# Nanobody substitutions against a bacterial DUF2442 protein

The target was a bacterial protein containing a DUF2442 domain, and the sequence used may represent only one domain of it. The binder was a 116-residue nanobody (VHH), numbered sequentially rather than by an antibody scheme.

Target sequence: MNPRVKAVKARDDYKLEITFSNGEVGMYDCSPLLNFGVFTELKDKIYFQQARAAHGTVVWPHEQDICPDTSYLDSVKIKKSPNKSLQRTGTKSRASTEFCRSAK

Starting nanobody: EVQLVESGGGLVQAGGSLRLSCAASGSLDGKYTMGWYRQAPGKQRVVVASIFFSGMILYSNSVKGRFTISRDNAKNTVYLQMNSLKPEDTAVYYCWLHFLTGTDYWGQGTQVTVSS

Folding the sequences together gives this model.
């Protein structure tokens, strides 16, 4: 089972710095998502900055989420760094959407 | 340096099907996402479909249910099966490769023309 999202910090360039449960830190580029369906709202940088860690993944207030496995597999691992400034409290949200269907 | 070679475009009647292919070659060391964009005459280039490094697949709303993206990892090739084609699908289709580190590559494009 892949590590789960423990904390997230949204950057100004549509990238997320994600701290995973195993201590790895990854950079996840949301740019490829911005033109697809529910993720088009992320183009608003104020809204994008509201990303938070919840239930092992990254979520936004209107229930967009990144599949937990996708957040790990599609990020570039940069270092292990415990950074308290990246933590956000989680709220109830959907942990998966139709977009989390695995492809073979 | 990466090269992307598209094939499979052409002229087809509305309701018909086409299958596009894009083969990637060159310096493919690294994790990457691939996909298809299209540009209709007089319009901006827009996303059609992507298959992410993780295997996640996304479609634009205009093609969902009609188009299917797939890949062959052994060949570094992605495919776009386009069914139930409409005249509004007429465009140049561009293959796109995105390294997770942020670098993009584009193919030269292949013309798809759907006649009524």

The target site combined a largely hydrophobic patch (helical Pro32, Leu33 and Leu73, with Phe36 in a loop) and polar residues including Asp29, Asn35, Thr70 and Asp74. All structures and effects on binding described here are estimates from structure prediction, not measurements. Each candidate carried substitutions in the nanobody and was compared with the parent, the best design up to that point.

## Candidate 1

Ser54His and Tyr59Val in CDR2, with His98Val in CDR3, were predicted to weaken binding greatly. In the parent, Ser54 lay against target Leu73 and hydrogen-bonded to target Asp74 through both backbone and side chain. His98 bonded to target Asp29 and rested on Pro32, while Tyr59 only grazed target Phe36. The candidate could not be placed reliably. Valine cannot make the histidine's hydrogen bond, and histidine may be too large at 54, but these effects were not separated.

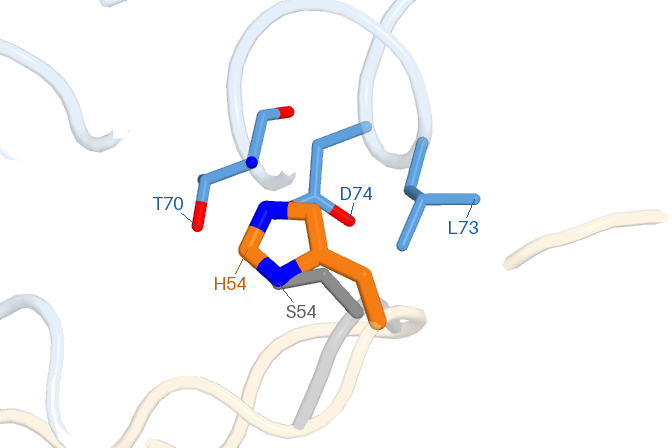
Ser54His overlaid on the parent's pose near target Thr70, Leu73 and Asp74, with the old side chain gray, the new one orange and target residues blue. Throughout, dashed lines are the polar contacts of just the one model drawn; the text follows the consensus of the predictions, so the two can differ.

## Candidate 2

With Ser50Met, Ser54Pro and Leu58Phe, all in CDR2, the modelled interaction became much weaker. Ser50 and Leu58 had both contacted target Phe36, and no dependable pose emerged once they were enlarged. Crowding was one possible cause. Another was proline at 54, which has neither a hydroxyl nor a backbone NH to offer target Asp74.

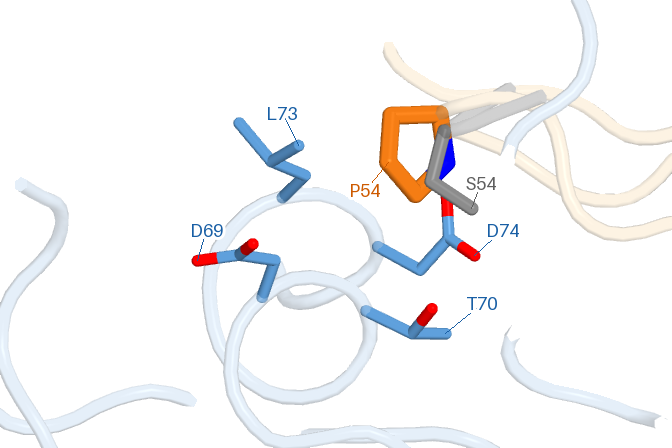
Ser54Pro overlaid on the parent's pose near target Asp69, Thr70, Leu73 and Asp74.

## Candidate 3

Leu58Ile in CDR2, with Leu100Ser and Thr101Ser in CDR3, was computed to be highly unfavorable. The parent's Leu58 met target Phe36, Leu100 lay against target Asp74, and Thr101 brushed target Val76. The candidate's position on the target was uncertain. The smaller serines may have given up contact surface, and isoleucine's different branching may have fitted the phenyl ring poorly.

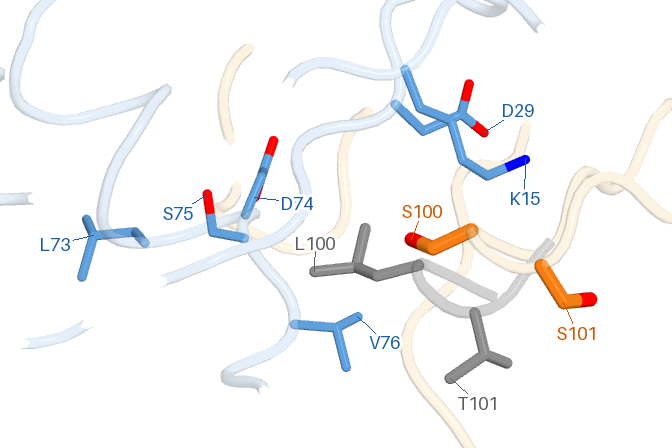
Leu100Ser and Thr101Ser with target residues including Asp74, Ser75 and Val76.

## Candidate 4

Ser50Ala in CDR2 was predicted to strengthen binding. Alanine kept the contact that serine had made with target Phe36. The serine hydroxyl had formed no hydrogen bond to the target, so removing it plausibly spared the cost of burying a polar group beside an aromatic ring. This candidate became the parent.

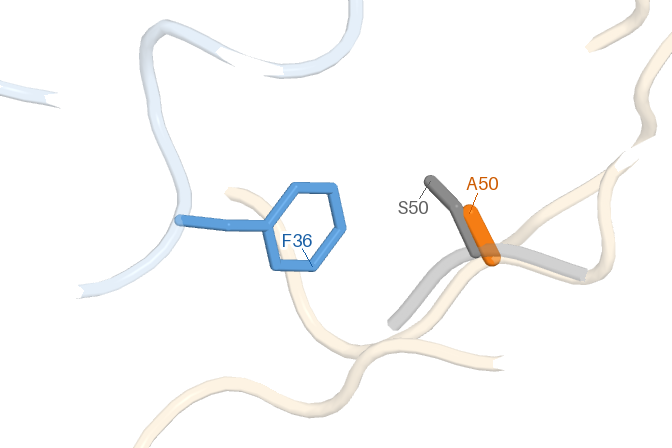
Ser50Ala beside target Phe36.

## Candidate 5

The candidate combining Ser54Asp and Ile57Tyr in CDR2 with His98Tyr in CDR3 was predicted to bind far worse. No reliable complex was obtained. Aspartate put a negative charge where Ser54 had bonded to target Asp74, which could be repulsive, and tyrosine may have been too long to reproduce the bond from His98 to target Asp29. Ile57 had made only marginal contact with target Ala103.

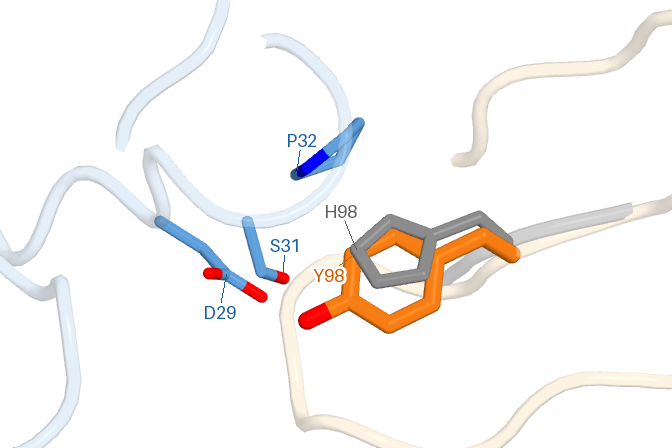
His98Tyr overlaid on the parent's pose near target Asp29, Ser31 and Pro32.

## Candidate 6

Met56Phe, Ile57His and Leu58His, consecutive in CDR2, made the modelled interaction much weaker. Met56 had rested against target Thr70 and Leu58 against target Phe36, with Ile57 at the margin. The new arrangement could not be modelled with confidence. Rigid rings, two of them polar, may have fitted this surface less well than the aliphatic chains they replaced.

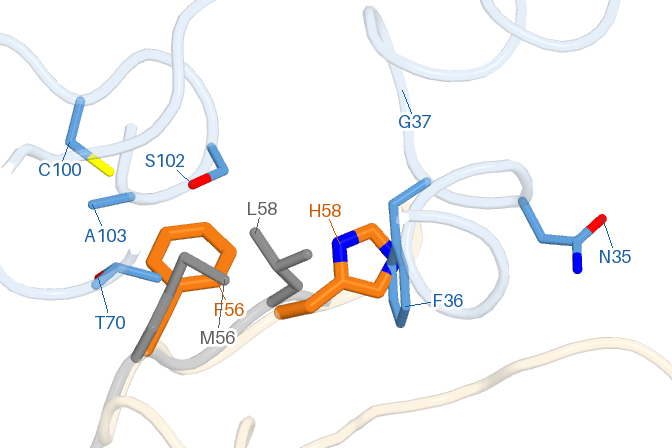
Met56Phe and Leu58His overlaid on the parent's pose near target residues including Phe36, Thr70 and Ala103.

## Candidate 7

On its own, Trp96Met in CDR3 was computed to be strongly unfavorable. The tryptophan had lain against target Pro32, and with methionine the nanobody had no well-defined pose. Proline rings stack well on aromatic faces, so the broad, rigid indole probably supplied something that a flexible hydrophobic chain could not.

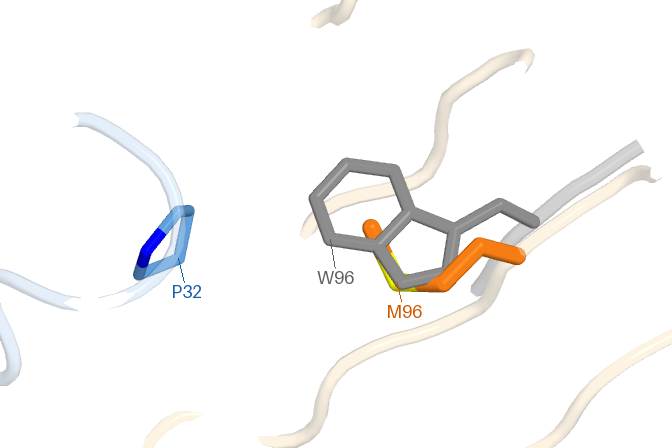
Trp96Met beside target Pro32.

## Candidate 8

Three CDR2 substitutions, Ala50Tyr, Phe53Tyr and Met56Thr, were predicted to weaken binding substantially. Tyr50 retained the contact with target Phe36 and also reached Pro32, while the nanobody's Phe52 lost Pro32 and gained target Asp74. The backbone hydrogen bond from position 53 to Asp74 disappeared, although Thr56 formed one to target Thr70, which methionine had simply rested against. The large Tyr50 may have displaced Phe52 and shifted the loop, at a cost the new contacts did not repay.

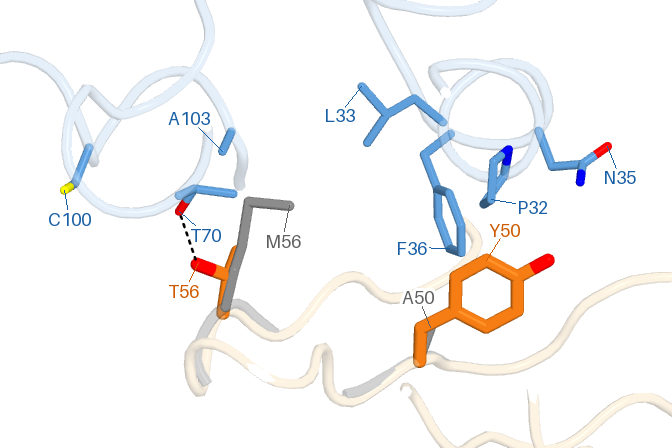
Met56Thr and Ala50Tyr with target residues including Pro32, Phe36 and Thr70.

## Candidate 9

Combining Lys31Trp in CDR1, Ala50Leu in CDR2 and Thr101His in CDR3 gave a candidate predicted to bind much worse. In the parent, Lys31 skimmed target Leu73, Ala50 met target Phe36, and Thr101 now sat against target Val76. All three side chains grew, and no trustworthy placement resulted. Crowding was plausible but could not be assigned to one position.

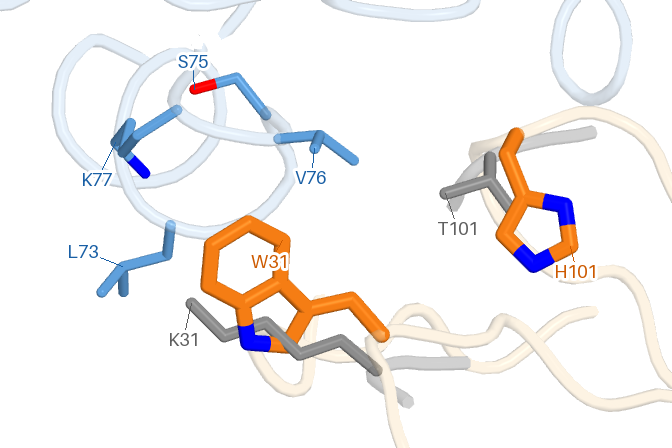
Lys31Trp and Thr101His overlaid on the parent's pose near target Leu73, Ser75, Val76 and Lys77.

## Candidate 10

After the single CDR3 substitution Leu100Lys, the modelled interaction was far weaker. Leu100 had lain against target Asp74, so a positive charge might have seemed complementary, yet the candidate had no convincing pose. The contacts did not explain this, though a long, flexible amine may be costly to confine here.

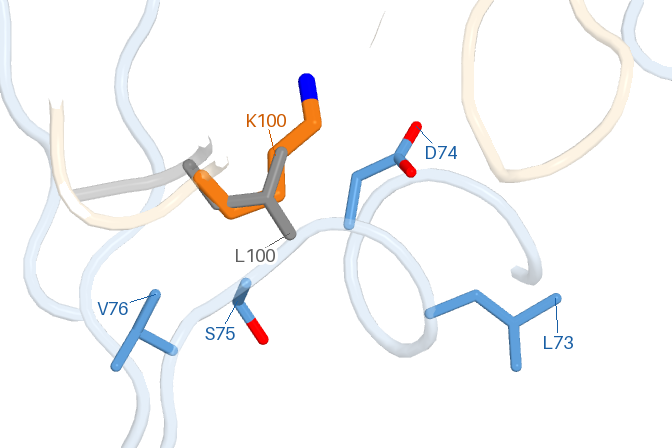
Leu100Lys with target Leu73, Asp74, Ser75 and Val76.

## Candidate 11

Ala50Gly and Ile57Thr in CDR2, together with Leu100His in CDR3, were computed to be favorable. His100 kept leucine's contact with target Asp74 and added a hydrogen bond to its backbone. Gly50 made less contact with target Phe36 than alanine had, and position 57 remained marginal. Elsewhere, the nanobody's Lys31 gained hydrogen bonds to the backbone of target Leu73 and Ser75, and its framework Tyr37 bonded to target Asn35.

Histidine's ability to both pack and hydrogen-bond may have helped, as may a slight reseating around the smaller glycine, but no substitution was isolated. All three were carried forward in the new parent.

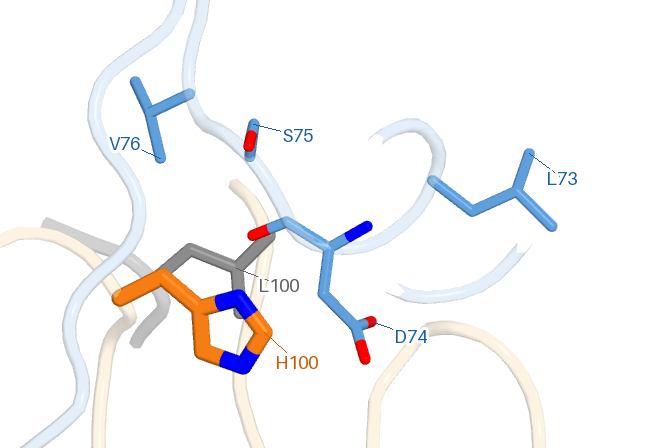
Leu100His with target Leu73, Asp74, Ser75 and Val76.

## Candidate 12

A large weakening of binding was predicted for Ser54Val, Met56Lys and Thr57Tyr in CDR2. The pose became unreliable. Valine removed the hydroxyl that had bonded to target Asp74, and lysine introduced a charge where Met56 had nestled against target Thr70 and Ala103. Either could have outweighed the change at Thr57, which had scarcely reached the target.

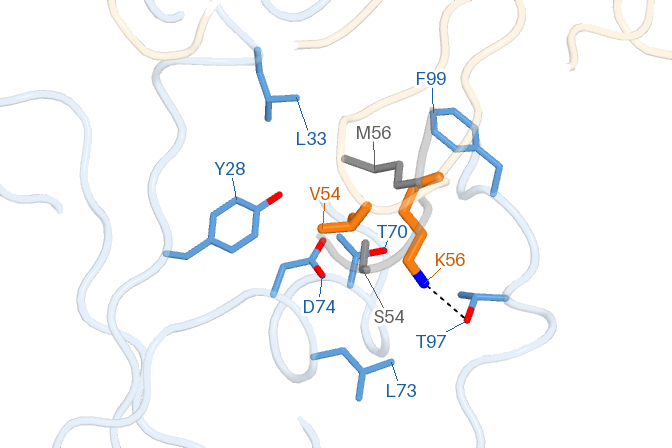
Met56Lys and Ser54Val with target residues including Leu33, Thr70, Leu73 and Asp74.

## Candidate 13

The candidate with His98Arg alone, in CDR3, was predicted to bind far worse. In this parent, His98 hydrogen-bonded to target Asp29 and Ser31 and rested on Pro32. Arginine kept the Pro32 contact and formed a salt bridge with Asp29, but lost the bond to Ser31. The compact imidazole's fit to both polar partners apparently mattered more than charge pairing, although the contacts hardly accounted for so large an effect.

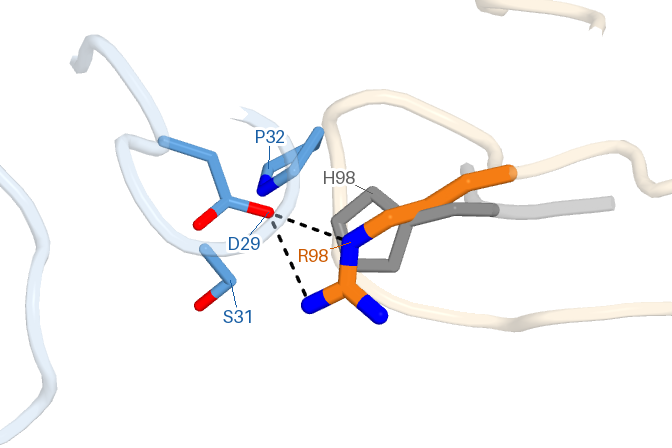
His98Arg with target Asp29, Ser31 and Pro32.

## Candidate 14

Thr57Ala and Tyr59Arg in CDR2, with Gly102Ser in CDR3, were computed to be very unfavorable. All three positions had been peripheral. Ala57 made no consistent target contact, Arg59 still only grazed target Phe36, and Ser102 gained a hydrogen bond to target Lys15.

The unchanged His100, however, lost both its packing and its hydrogen bond with target Asp74. New contacts from the nanobody's Lys31 and Phe52 to Asp74, and from its Thr33 to target Pro32, did not compensate. Replacing the flexible glycine may have reshaped CDR3.

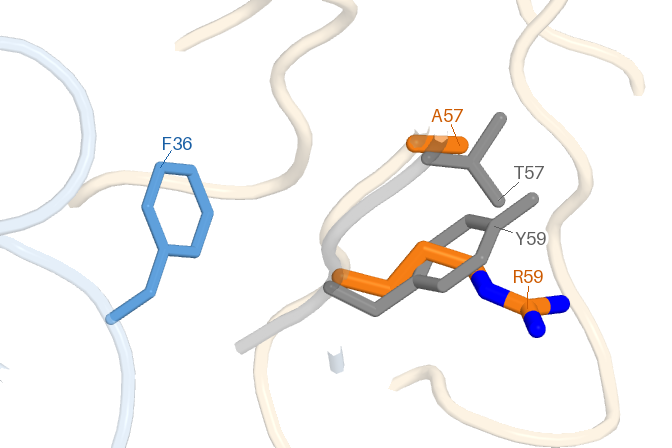
Thr57Ala and Tyr59Arg with target Phe36.

## Candidate 15

The modelled interaction weakened sharply with Thr57Phe and Leu58Met in CDR2 and His100Asp in CDR3. Phe57 reached target Arg101, and Met58 kept target Phe36 while exchanging Ala103 for Phe39. Asp100 lost histidine's hold on target Asp74, retaining only glancing contacts elsewhere, and the nanobody's Phe53 lost its backbone bond to the same aspartate. Its Lys31 and Thr33 gained contacts with target Asp74 and Pro32, respectively. Repulsion between Asp100 and the acidic target surface was a plausible contributor.

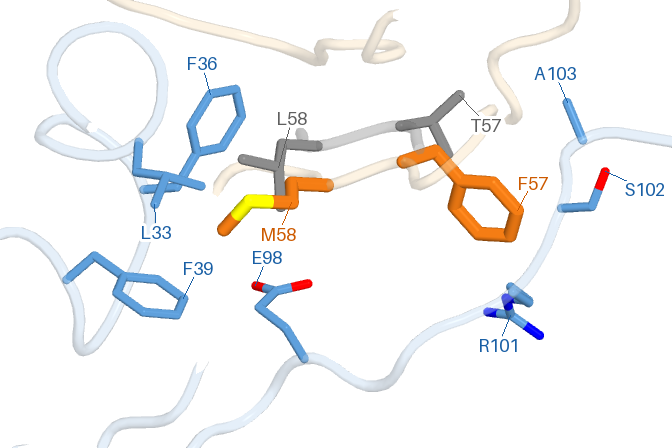
Leu58Met and Thr57Phe with target residues including Phe36, Phe39, Arg101 and Ala103.

## Candidate 16

Leu58Ser in CDR2 was, by itself, predicted to weaken binding greatly. Leucine had spanned target Phe36 and Ala103, whereas serine reached only Phe36. The nanobody's Lys31 gained a contact with target Asp74, but this did not offset the change. The short, polar side chain probably left the hydrophobic surface poorly covered.

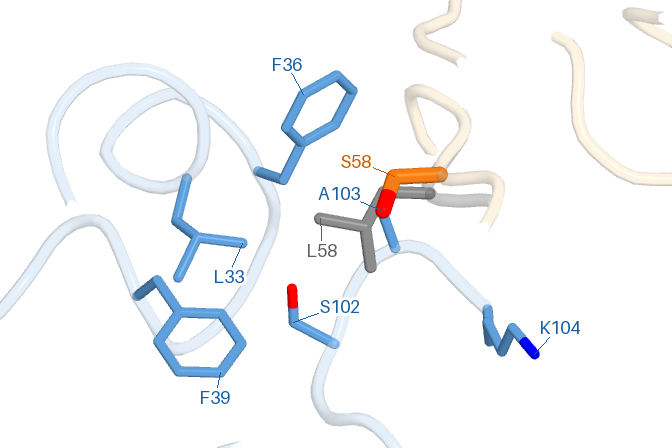
Leu58Ser with target residues including Phe36, Phe39 and Ala103.

## Final design and requirements of the site

Candidate 11 was the best design overall. It differed from the start by Ser50Gly, Ile57Thr and Leu100His, had a confidently modelled interface, and was predicted to bind better than the starting nanobody.

Final nanobody: EVQLVESGGGLVQAGGSLRLSCAASGSLDGKYTMGWYRQAPGKQRVVVAGIFFSGMTLYSNSVKGRFTISRDNAKNTVYLQMNSLKPEDTAVYYCWLHFHTGTDYWGQGTQVTVSS

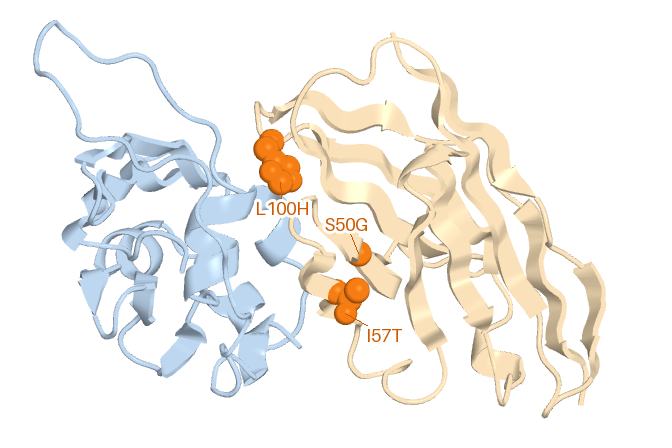
The whole final complex, with the target pale blue, the nanobody pale orange and side chains that differ from the start shown as orange spheres.

The predictions favored hydrophobic cover for the target's nonpolar patch: Trp96 and Phe52 on target Pro32, Leu58 and framework Val47 on target Phe36, and Met56 against target Thr70 and Ala103. Single substitutions supported the aromatic ring at 96 and the leucine at 58 most directly. Position 50 did best with alanine or glycine, while larger residues appeared only in unfavorable combinations.

At the polar sites, the predictions favored compact hydrogen-bonding groups. His98 engaged target Asp29 and Ser31, while Ser54, His100 and the Phe53 backbone converged on target Asp74. The nanobody's Lys31 and Tyr37 added bonds at the edges. Every candidate that replaced Ser54 was predicted to bind much worse, though always with other substitutions present.

The predictions argued against long cations at 98 or 100, despite the neighboring target aspartates, and more tentatively against acidic residues at 54 or 100 and added bulk in CDR2. They favored preserving the existing contacts with target Pro32, Phe36 and Asp74 over trading them for new ones at the periphery.